# Mutations in a minibinder against a Runella LuxR C-terminal-related transcriptional regulator

The target is a LuxR C-terminal-related transcriptional regulator from Runella.

Target sequence: MSLIISQKLLALGAQHPAGKPELIQSLAMLTKQEIIVLIHLADDLTAAEIAKAMRIKPKSVANYKDRIADKLYLGGCRALRRFAIQQQEFLHLLKKEMIK

Starting binder sequence: MDERERLFALIVQQQIDYIRRNVPSREDREAGSAAIENMAASFRRGEPPDEEEAARELRRHGYSGPVVRQVLIFLSLLRKILQD

A model of the two together, with the target as the first chain:
Amino acid sequence: MSLIISQKLLALGAQHPAGKPELIQSLAMLTKQEIIVLIHLADDLTAAEIAKAMRIKPKSVANYKDRIADKLYLGGCRALRRFAIQQQEFLHLLKKEMIK
Amino acid sequence: MDERERLFALIVQQQIDYIRRNVPSREDREAGSAAIENMAASFRRGEPPDEEEAARELRRHGYSGPVVRQVLIFLSLLRKILQD
Repeated sequence: MSLIISQKLLALGAQHPAGKPELIQSLAMLTKQEIIVLIHLADDLTAAEIAKAMRIKPKSVANYKDRIADKLYLGGCRALRRFAIQQQEFLHLLKKEMIK
Repeated sequence: MDERERLFALIVQQQIDYIRRNVPSREDREAGSAAIENMAASFRRGEPPDEEEAARELRRHGYSGPVVRQVLIFLSLLRKILQD
């Protein structure tokens, strides 16, 4: 019980009253691959560019973006891209650690 | 300052800020900040506890549920991005 914090509690921590999720709580809900997609969105890469960088199909990028937006309670890909760009400074530091 | 330490310091600070905004009791906020700093020190030594051990230790010290949850979120994230 103690190891696994419920997804509901993590989701509550990720949501802010102003509708802006907290970055750290958000990252805790994502898989490593989902974080990498978020990092590339912060670089304003297109789906095709992300697919090339990760060596996956563009359809797979679309699926990742949908899952991330759902996990973060964001209303779509535009909101997700804006969120990523707003967190750009932090995500660039994370990029250097995770995508060497 | 190396970029890994800068990333680590930013994560620590954001977790402390989160506790400050979301934990109403001053005593719990101070306890939570101390717990985050202790966990960070364990990471810097290369000796982070596993999540189950961390949860037991935090509850044994009498930290409140919100503090325990936040420290475990911190541990989980650090393992994901810094280790594997």

All structures are computed, and each mutation's effect is inferred from the predicted interface rather than measured.

## Arginine 21 to histidine, arginine 59 to leucine, lysine 80 to serine

This triple mutant comes out far behind the starting design in the prediction. Originally, binder Arg21 forms a salt bridge with target Glu22, while Arg59 has no consistent partner. Binder Lys80 hydrogen-bonds to the target backbone at Leu27, Ala28 and Leu30 and rests against Ile35. The shorter replacements may forfeit these contacts, but the mutant cannot be placed reliably on the target.

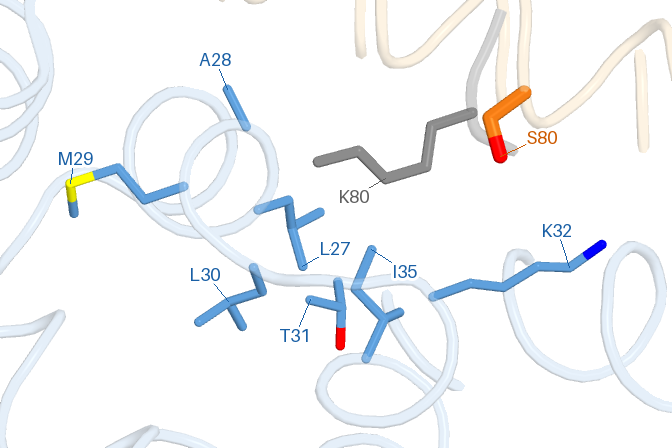
Lysine 80 to serine, overlaid on the earlier pose, with the old side chain gray, the new one orange and target residues, including Leu27, Ala28 and Leu30, blue. Each close-up shows one of several predicted models, with close polar atoms joined by dashes; the discussion ignores those that don't recur across predictions.

## Lysine 80 to threonine

Threonine at position 80 is predicted to destabilize the complex. Its contacts are uncertain, but it is probably too short to reach the target backbone groups that accept lysine's hydrogen bonds, which the starting design appears to need.

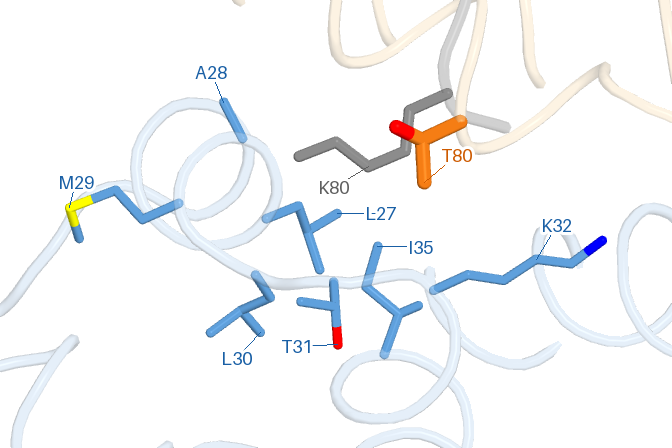
Lysine 80 to threonine, beside target Leu27, Ala28, Leu30 and Ile35.

## Glutamate 3 to lysine, arginine 4 to glutamine, tyrosine 18 to phenylalanine

Computed binding goes down with these three mutations, leaving no dependable pose. Binder Glu3 and Arg4 originally form salt bridges with target Lys96 and Glu97, respectively, and binder Tyr18 hydrogen-bonds to the backbone of target Gly13. The mutant reverses one charge, removes another and deletes the tyrosine hydroxyl, any of which could contribute.

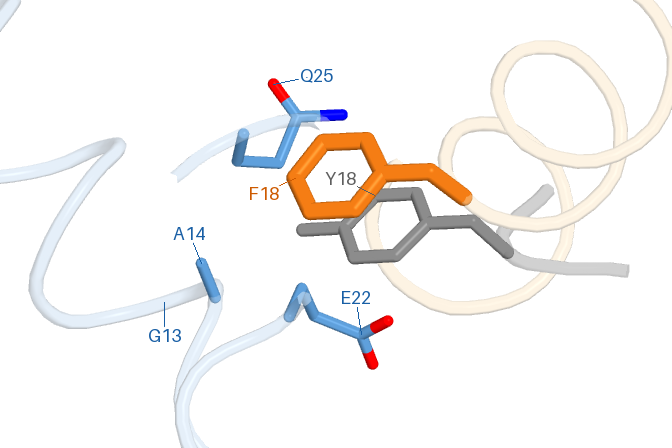
Tyrosine 18 to phenylalanine, near target Gly13, Glu22 and Gln25.

## Isoleucine 73 to valine

Valine at position 73 leaves computed binding about level and is not kept. Binder Ile73 lies against target Leu10 and Gln25, whereas valine, one carbon smaller, only grazes Gln25 and Ala28. The binder also shifts, which may compensate for the lost packing.

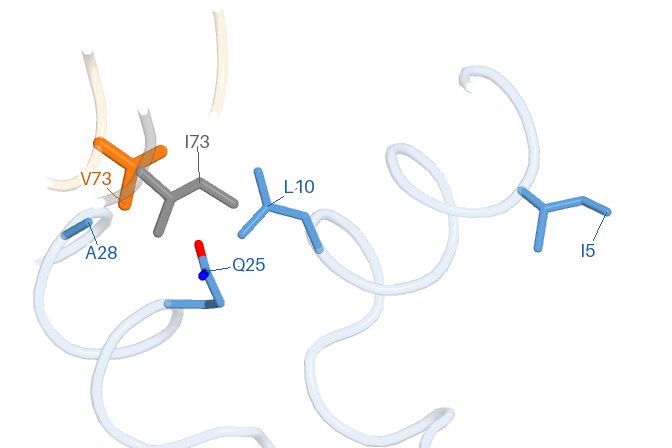
Isoleucine 73 to valine, among target Ile5, Leu10, Gln25 and Ala28.

## Glutamine 14 to leucine, lysine 80 to isoleucine, isoleucine 81 to valine

The predicted effect of this combination is strongly negative. In the starting design, binder Gln14 meets target Ile24, and binder Ile81 sits against target Leu94 and Met98. The new contacts are unresolved, but isoleucine cannot supply lysine's side-chain hydrogen bonds, and valine offers less nonpolar surface at position 81.

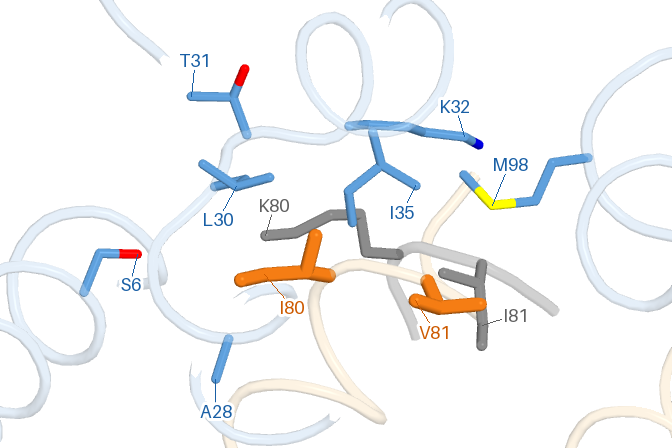
Lysine 80 to isoleucine and isoleucine 81 to valine, with target Ala28, Leu30, Ile35 and Met98.

## Tyrosine 18 to asparagine

With asparagine at position 18, computed binding drops sharply and the pose becomes uncertain. Besides bonding to target Gly13, binder Tyr18 lays its ring against target Glu22 and Gln25. Asparagine can form hydrogen bonds but probably lacks the reach and broad surface to do both jobs.

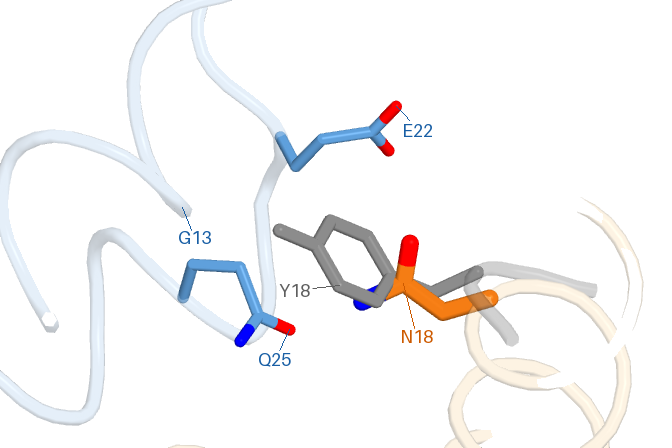
Tyrosine 18 to asparagine, overlaid on the earlier pose near target Gly13, Glu22 and Gln25.

## Glutamate 51 to tyrosine

The Tyr51 mutant falls behind in the prediction. Binder Glu51, on helix 3, only brushes target Leu3, and the mutant has no reliable placement, so the contacts do not explain the loss.

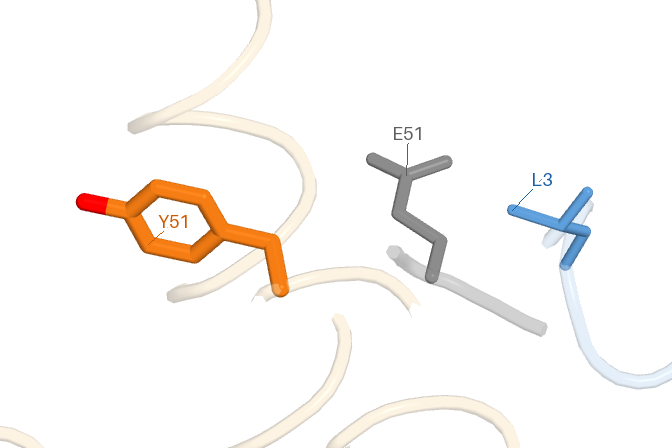
Glutamate 51 to tyrosine, overlaid on the earlier pose beside target Leu3.

## Leucine 7 to tyrosine, glutamine 14 to tyrosine, alanine 55 to leucine

Together these mutations are predicted to destabilize the complex severely. Binder Leu7 nestles among target Phe90, Leu93, Leu94 and Glu97, a mostly nonpolar site where tyrosine may be too bulky or polar. With no clear pose, its effect cannot be separated from those at binder Gln14, beside target Ile24, or binder Ala55, which lacks a steady contact.

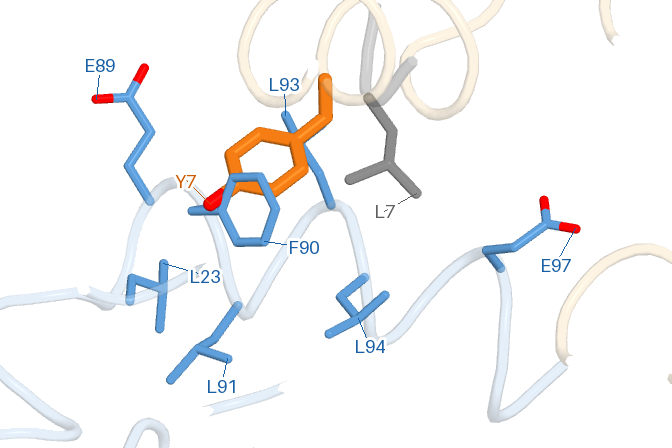
Leucine 7 to tyrosine, overlaid on the earlier pose among target Phe90, Leu93, Leu94 and Glu97.

## Lysine 80 to arginine

Arginine at position 80 puts the mutant far behind in the prediction, without a trustworthy pose. Positive charge alone therefore seems insufficient. Arginine's broad, flat guanidinium group may fit poorly where lysine's compact tip meets the target backbone at Leu27, Ala28 and Leu30.

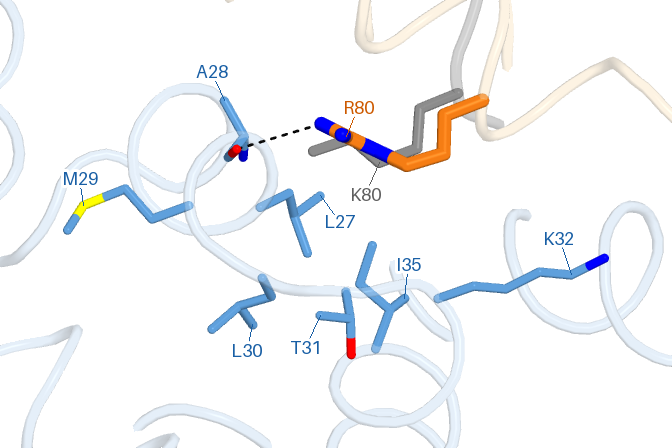
Lysine 80 to arginine, beside target Leu27, Ala28, Leu30 and Lys32.

## Leucine 7 to lysine

Lysine at position 7 has a large negative predicted effect. Its contacts cannot be assigned, but taking leucine's place against target Phe90, Leu93 and Leu94 would probably bury a charge, at a cost that nearby Glu97 does not appear to offset.

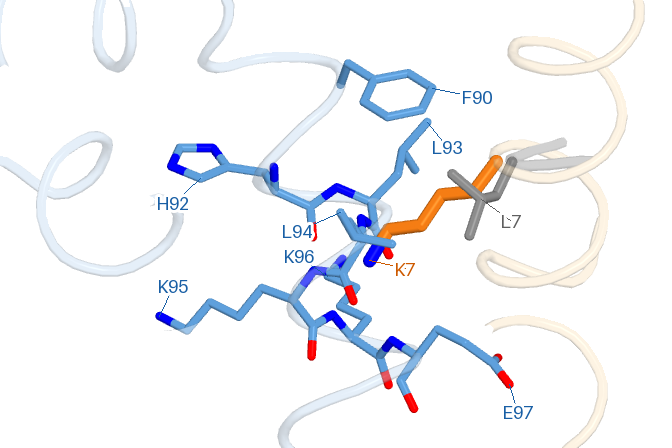
Leucine 7 to lysine, overlaid on the earlier pose near target Phe90, Leu93, Leu94 and Glu97.

## Isoleucine 11 to methionine

Methionine at position 11 comes out far ahead in the prediction, giving a new best design so far. Like isoleucine, it contacts target Ile24 and Phe90, but its flexible, unbranched chain may let the surfaces settle together better. Consistent with this, binder Glu3, Gln14 and Lys80 gain contacts with target Leu93, Leu23 and Lys32, respectively.

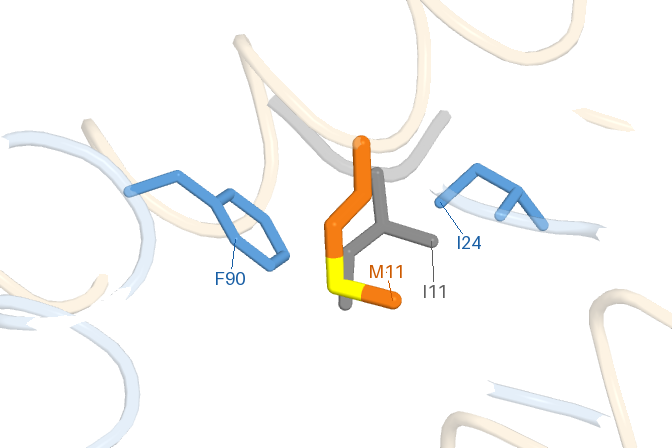
Isoleucine 11 to methionine, with target Ile24 and Phe90.

## Arginine 4 to tyrosine, glutamine 14 to valine, arginine 21 to asparagine

Computed binding for this mutant falls far below that of the Met11 design. Replacing both arginines removes the charges that pair with target Glu97 and Glu22, and valine may not reach target Leu23 and Ile24 as glutamine does. Neither the pose nor each mutation's share is established.

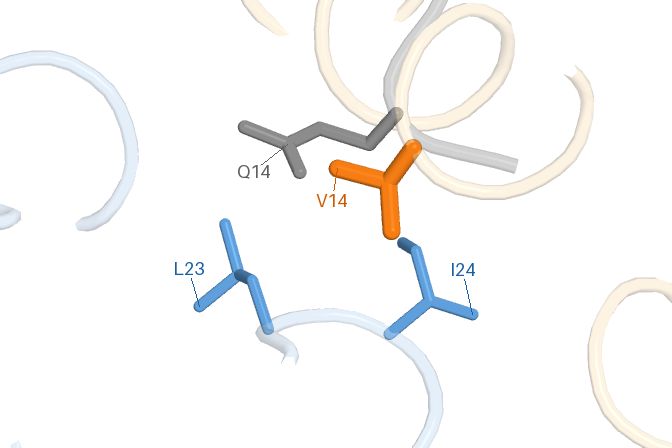
Glutamine 14 to valine, overlaid on the earlier pose beside target Leu23 and Ile24.

## Glutamate 3 to phenylalanine, arginine 4 to isoleucine, arginine 21 to asparagine

This set is predicted to destabilize the complex greatly, and no reliable arrangement emerges. The original binder residues form salt bridges with target Lys96, Glu97 and Glu22, which neutral replacements cannot maintain. The preceding mutant also loses Arg4 and Arg21, suggesting that at least one matters.

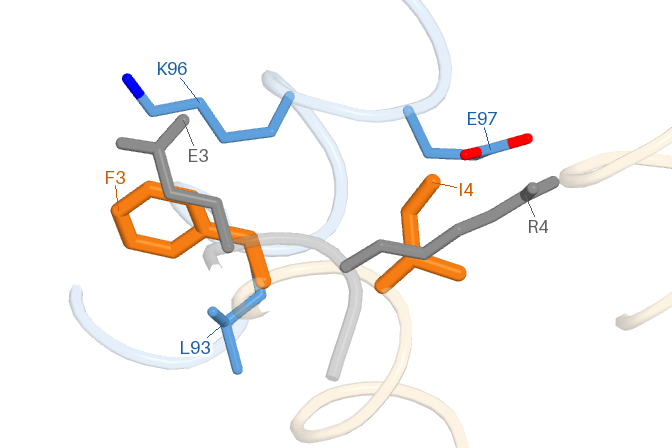
Glutamate 3 to phenylalanine and arginine 4 to isoleucine, near target Leu93, Lys96 and Glu97.

## Leucine 77 to valine

Computed binding goes up with valine at position 77, which joins Met11 in the best design so far. Leucine touches target Ile24 and Leu27, while valine touches Leu27 and Ala28, and binder Lys80 regains contact with target Ile35. The smaller nonpolar side chain may seat binder helix 4 more comfortably.

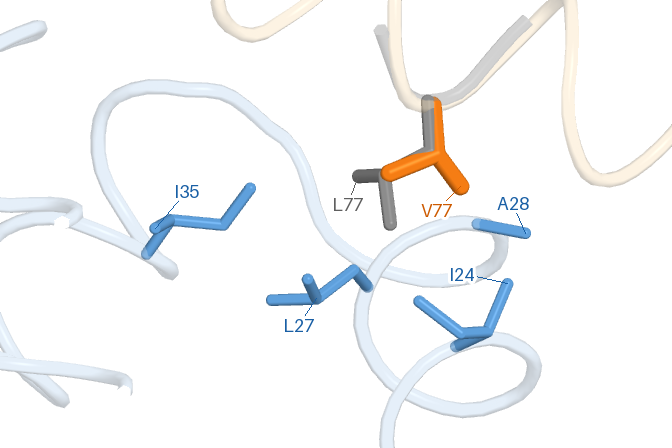
Leucine 77 to valine, among target Ile24, Leu27, Ala28 and Ile35.

## Glutamate 3 to serine, glutamine 14 to phenylalanine, leucine 82 to phenylalanine

These mutations are predicted to stabilize the complex, and all three are carried forward. Binder Gln14 contacts only target Leu23 at this stage, whereas Phe14 spans Leu23, Ile24 and Phe90, a nonpolar patch suited to an aromatic ring. Binder Ser3 gives up the salt bridge to target Lys96, binder Phe82 keeps leucine's contact with target Glu97, and binder Leu72 now meets target Ile4. Phe14 is a plausible source of the gain, but no mutant isolates it.

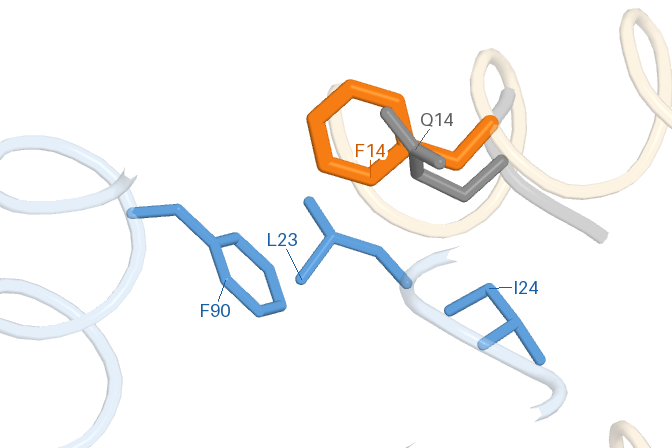
Glutamine 14 to phenylalanine, with target Leu23, Ile24 and Phe90.

## Lysine 80 to threonine in the updated design

Threonine at position 80 now has a roughly neutral predicted effect, and lysine is retained. Threonine still touches target Lys32 but loses the backbone hydrogen bonds and the Ile35 contact. Binder Leu72 and Ile73 also part from target Ile4 and Ile5. The same mutation sets the starting design back, so the intervening changes may have reduced dependence on Lys80.

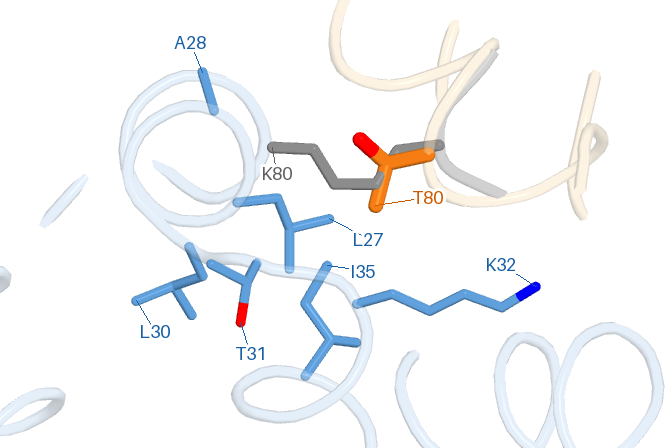
Lysine 80 to threonine, near target Leu27, Ala28, Leu30, Lys32 and Ile35.

## Arginine 6 to lysine

The Lys6 mutant draws about level with the best design so far in the prediction and is not adopted. Both side chains lean on target Leu93, probably through the aliphatic stem they share.

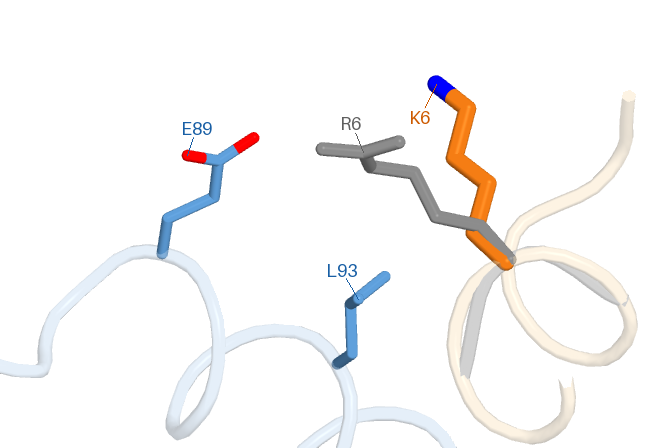
Arginine 6 to lysine, beside target Glu89 and Leu93.

## Leucine 7 to serine

Serine at position 7 sends computed binding steeply down, with no dependable pose. Small and polar, it probably leaves unfilled the space that leucine occupies among target Phe90, Leu93, Leu94 and Glu97.

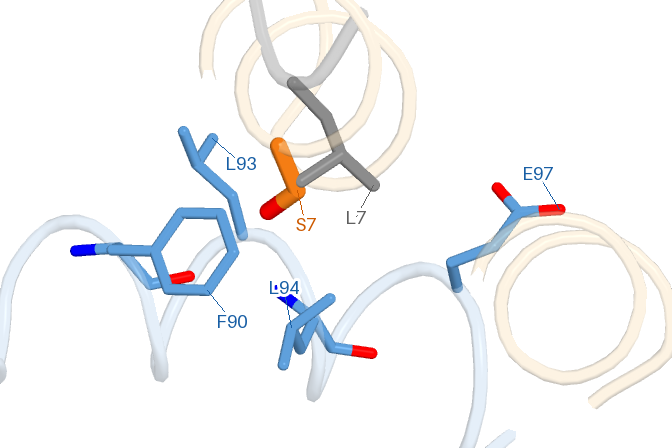
Leucine 7 to serine, overlaid on the earlier pose among target Phe90, Leu93, Leu94 and Glu97.

## Leucine 7 to lysine, methionine 11 to glutamate, glutamate 52 to asparagine

The prediction places this mutant far behind the best design so far. Charged residues replace binder Leu7 and Met11, which both cover target Phe90, while binder Glu52 originally only skims target Leu3. The new contacts are unknown, but Lys7 might suffice to explain the loss, given its effect alone in the starting design.

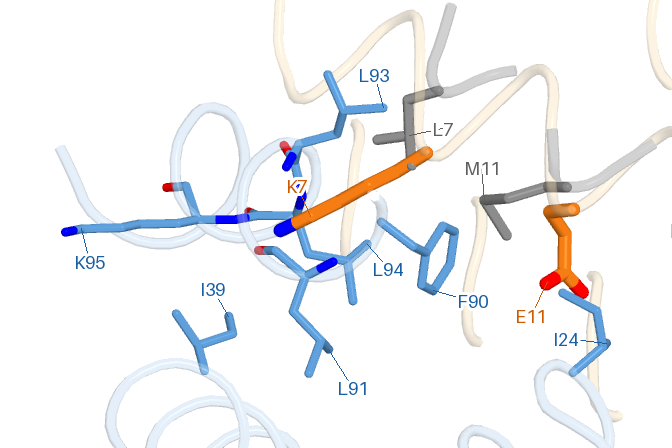
Leucine 7 to lysine and methionine 11 to glutamate, overlaid on the earlier pose near target Ile24, Phe90, Leu93 and Leu94.

## The final design

The best design overall combines glutamate 3 to serine, isoleucine 11 to methionine, glutamine 14 to phenylalanine, leucine 77 to valine and leucine 82 to phenylalanine. It comes out far ahead of the start in the prediction, with a confidently modelled interface.

Final binder sequence: MDSRERLFALMVQFQIDYIRRNVPSREDREAGSAAIENMAASFRRGEPPDEEEAARELRRHGYSGPVVRQVLIFLSVLRKIFQD

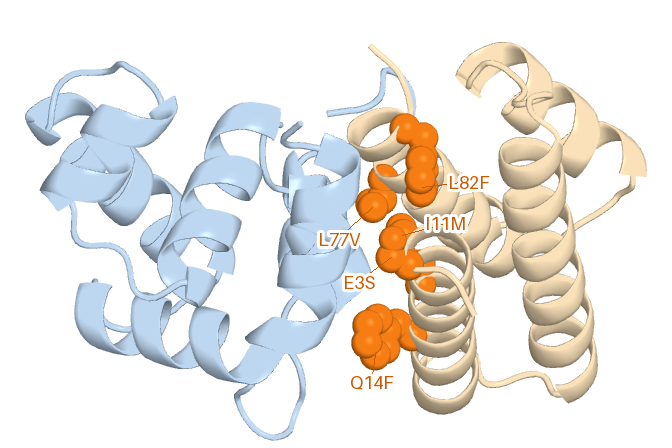
The final complex, with the target pale blue, the binder pale orange and side chains that differ from the start as orange spheres.

## What the predictions favor against this target

The predictions favor nonpolar side chains on binder helix 1 covering target Leu23, Ile24, Phe90, Leu93 and Leu94. Leucine suits position 7, methionine outperforms isoleucine at 11, and phenylalanine at 14 belongs to a favorable combination. Further along, binder Tyr18 supplies both ring packing and a hydrogen bond to target Gly13. Binder Arg4 and Arg21 pair with target Glu97 and Glu22, although neither is tested alone.

On binder helix 4, the smaller valine is preferred at 77, against target Leu27 and Ala28, while binder Ile73 and Ile81 add nonpolar packing. Binder Lys80 reaches the target backbone, and threonine matches it only in the improved design. The binder tolerates lysine at 6, valine at 73 in the starting design, and serine at 3 alongside other changes.

The predictions argue against charged or small polar residues at binder position 7, asparagine at 18, tyrosine at 51, arginine at 80, and combinations that remove both Arg4 and Arg21.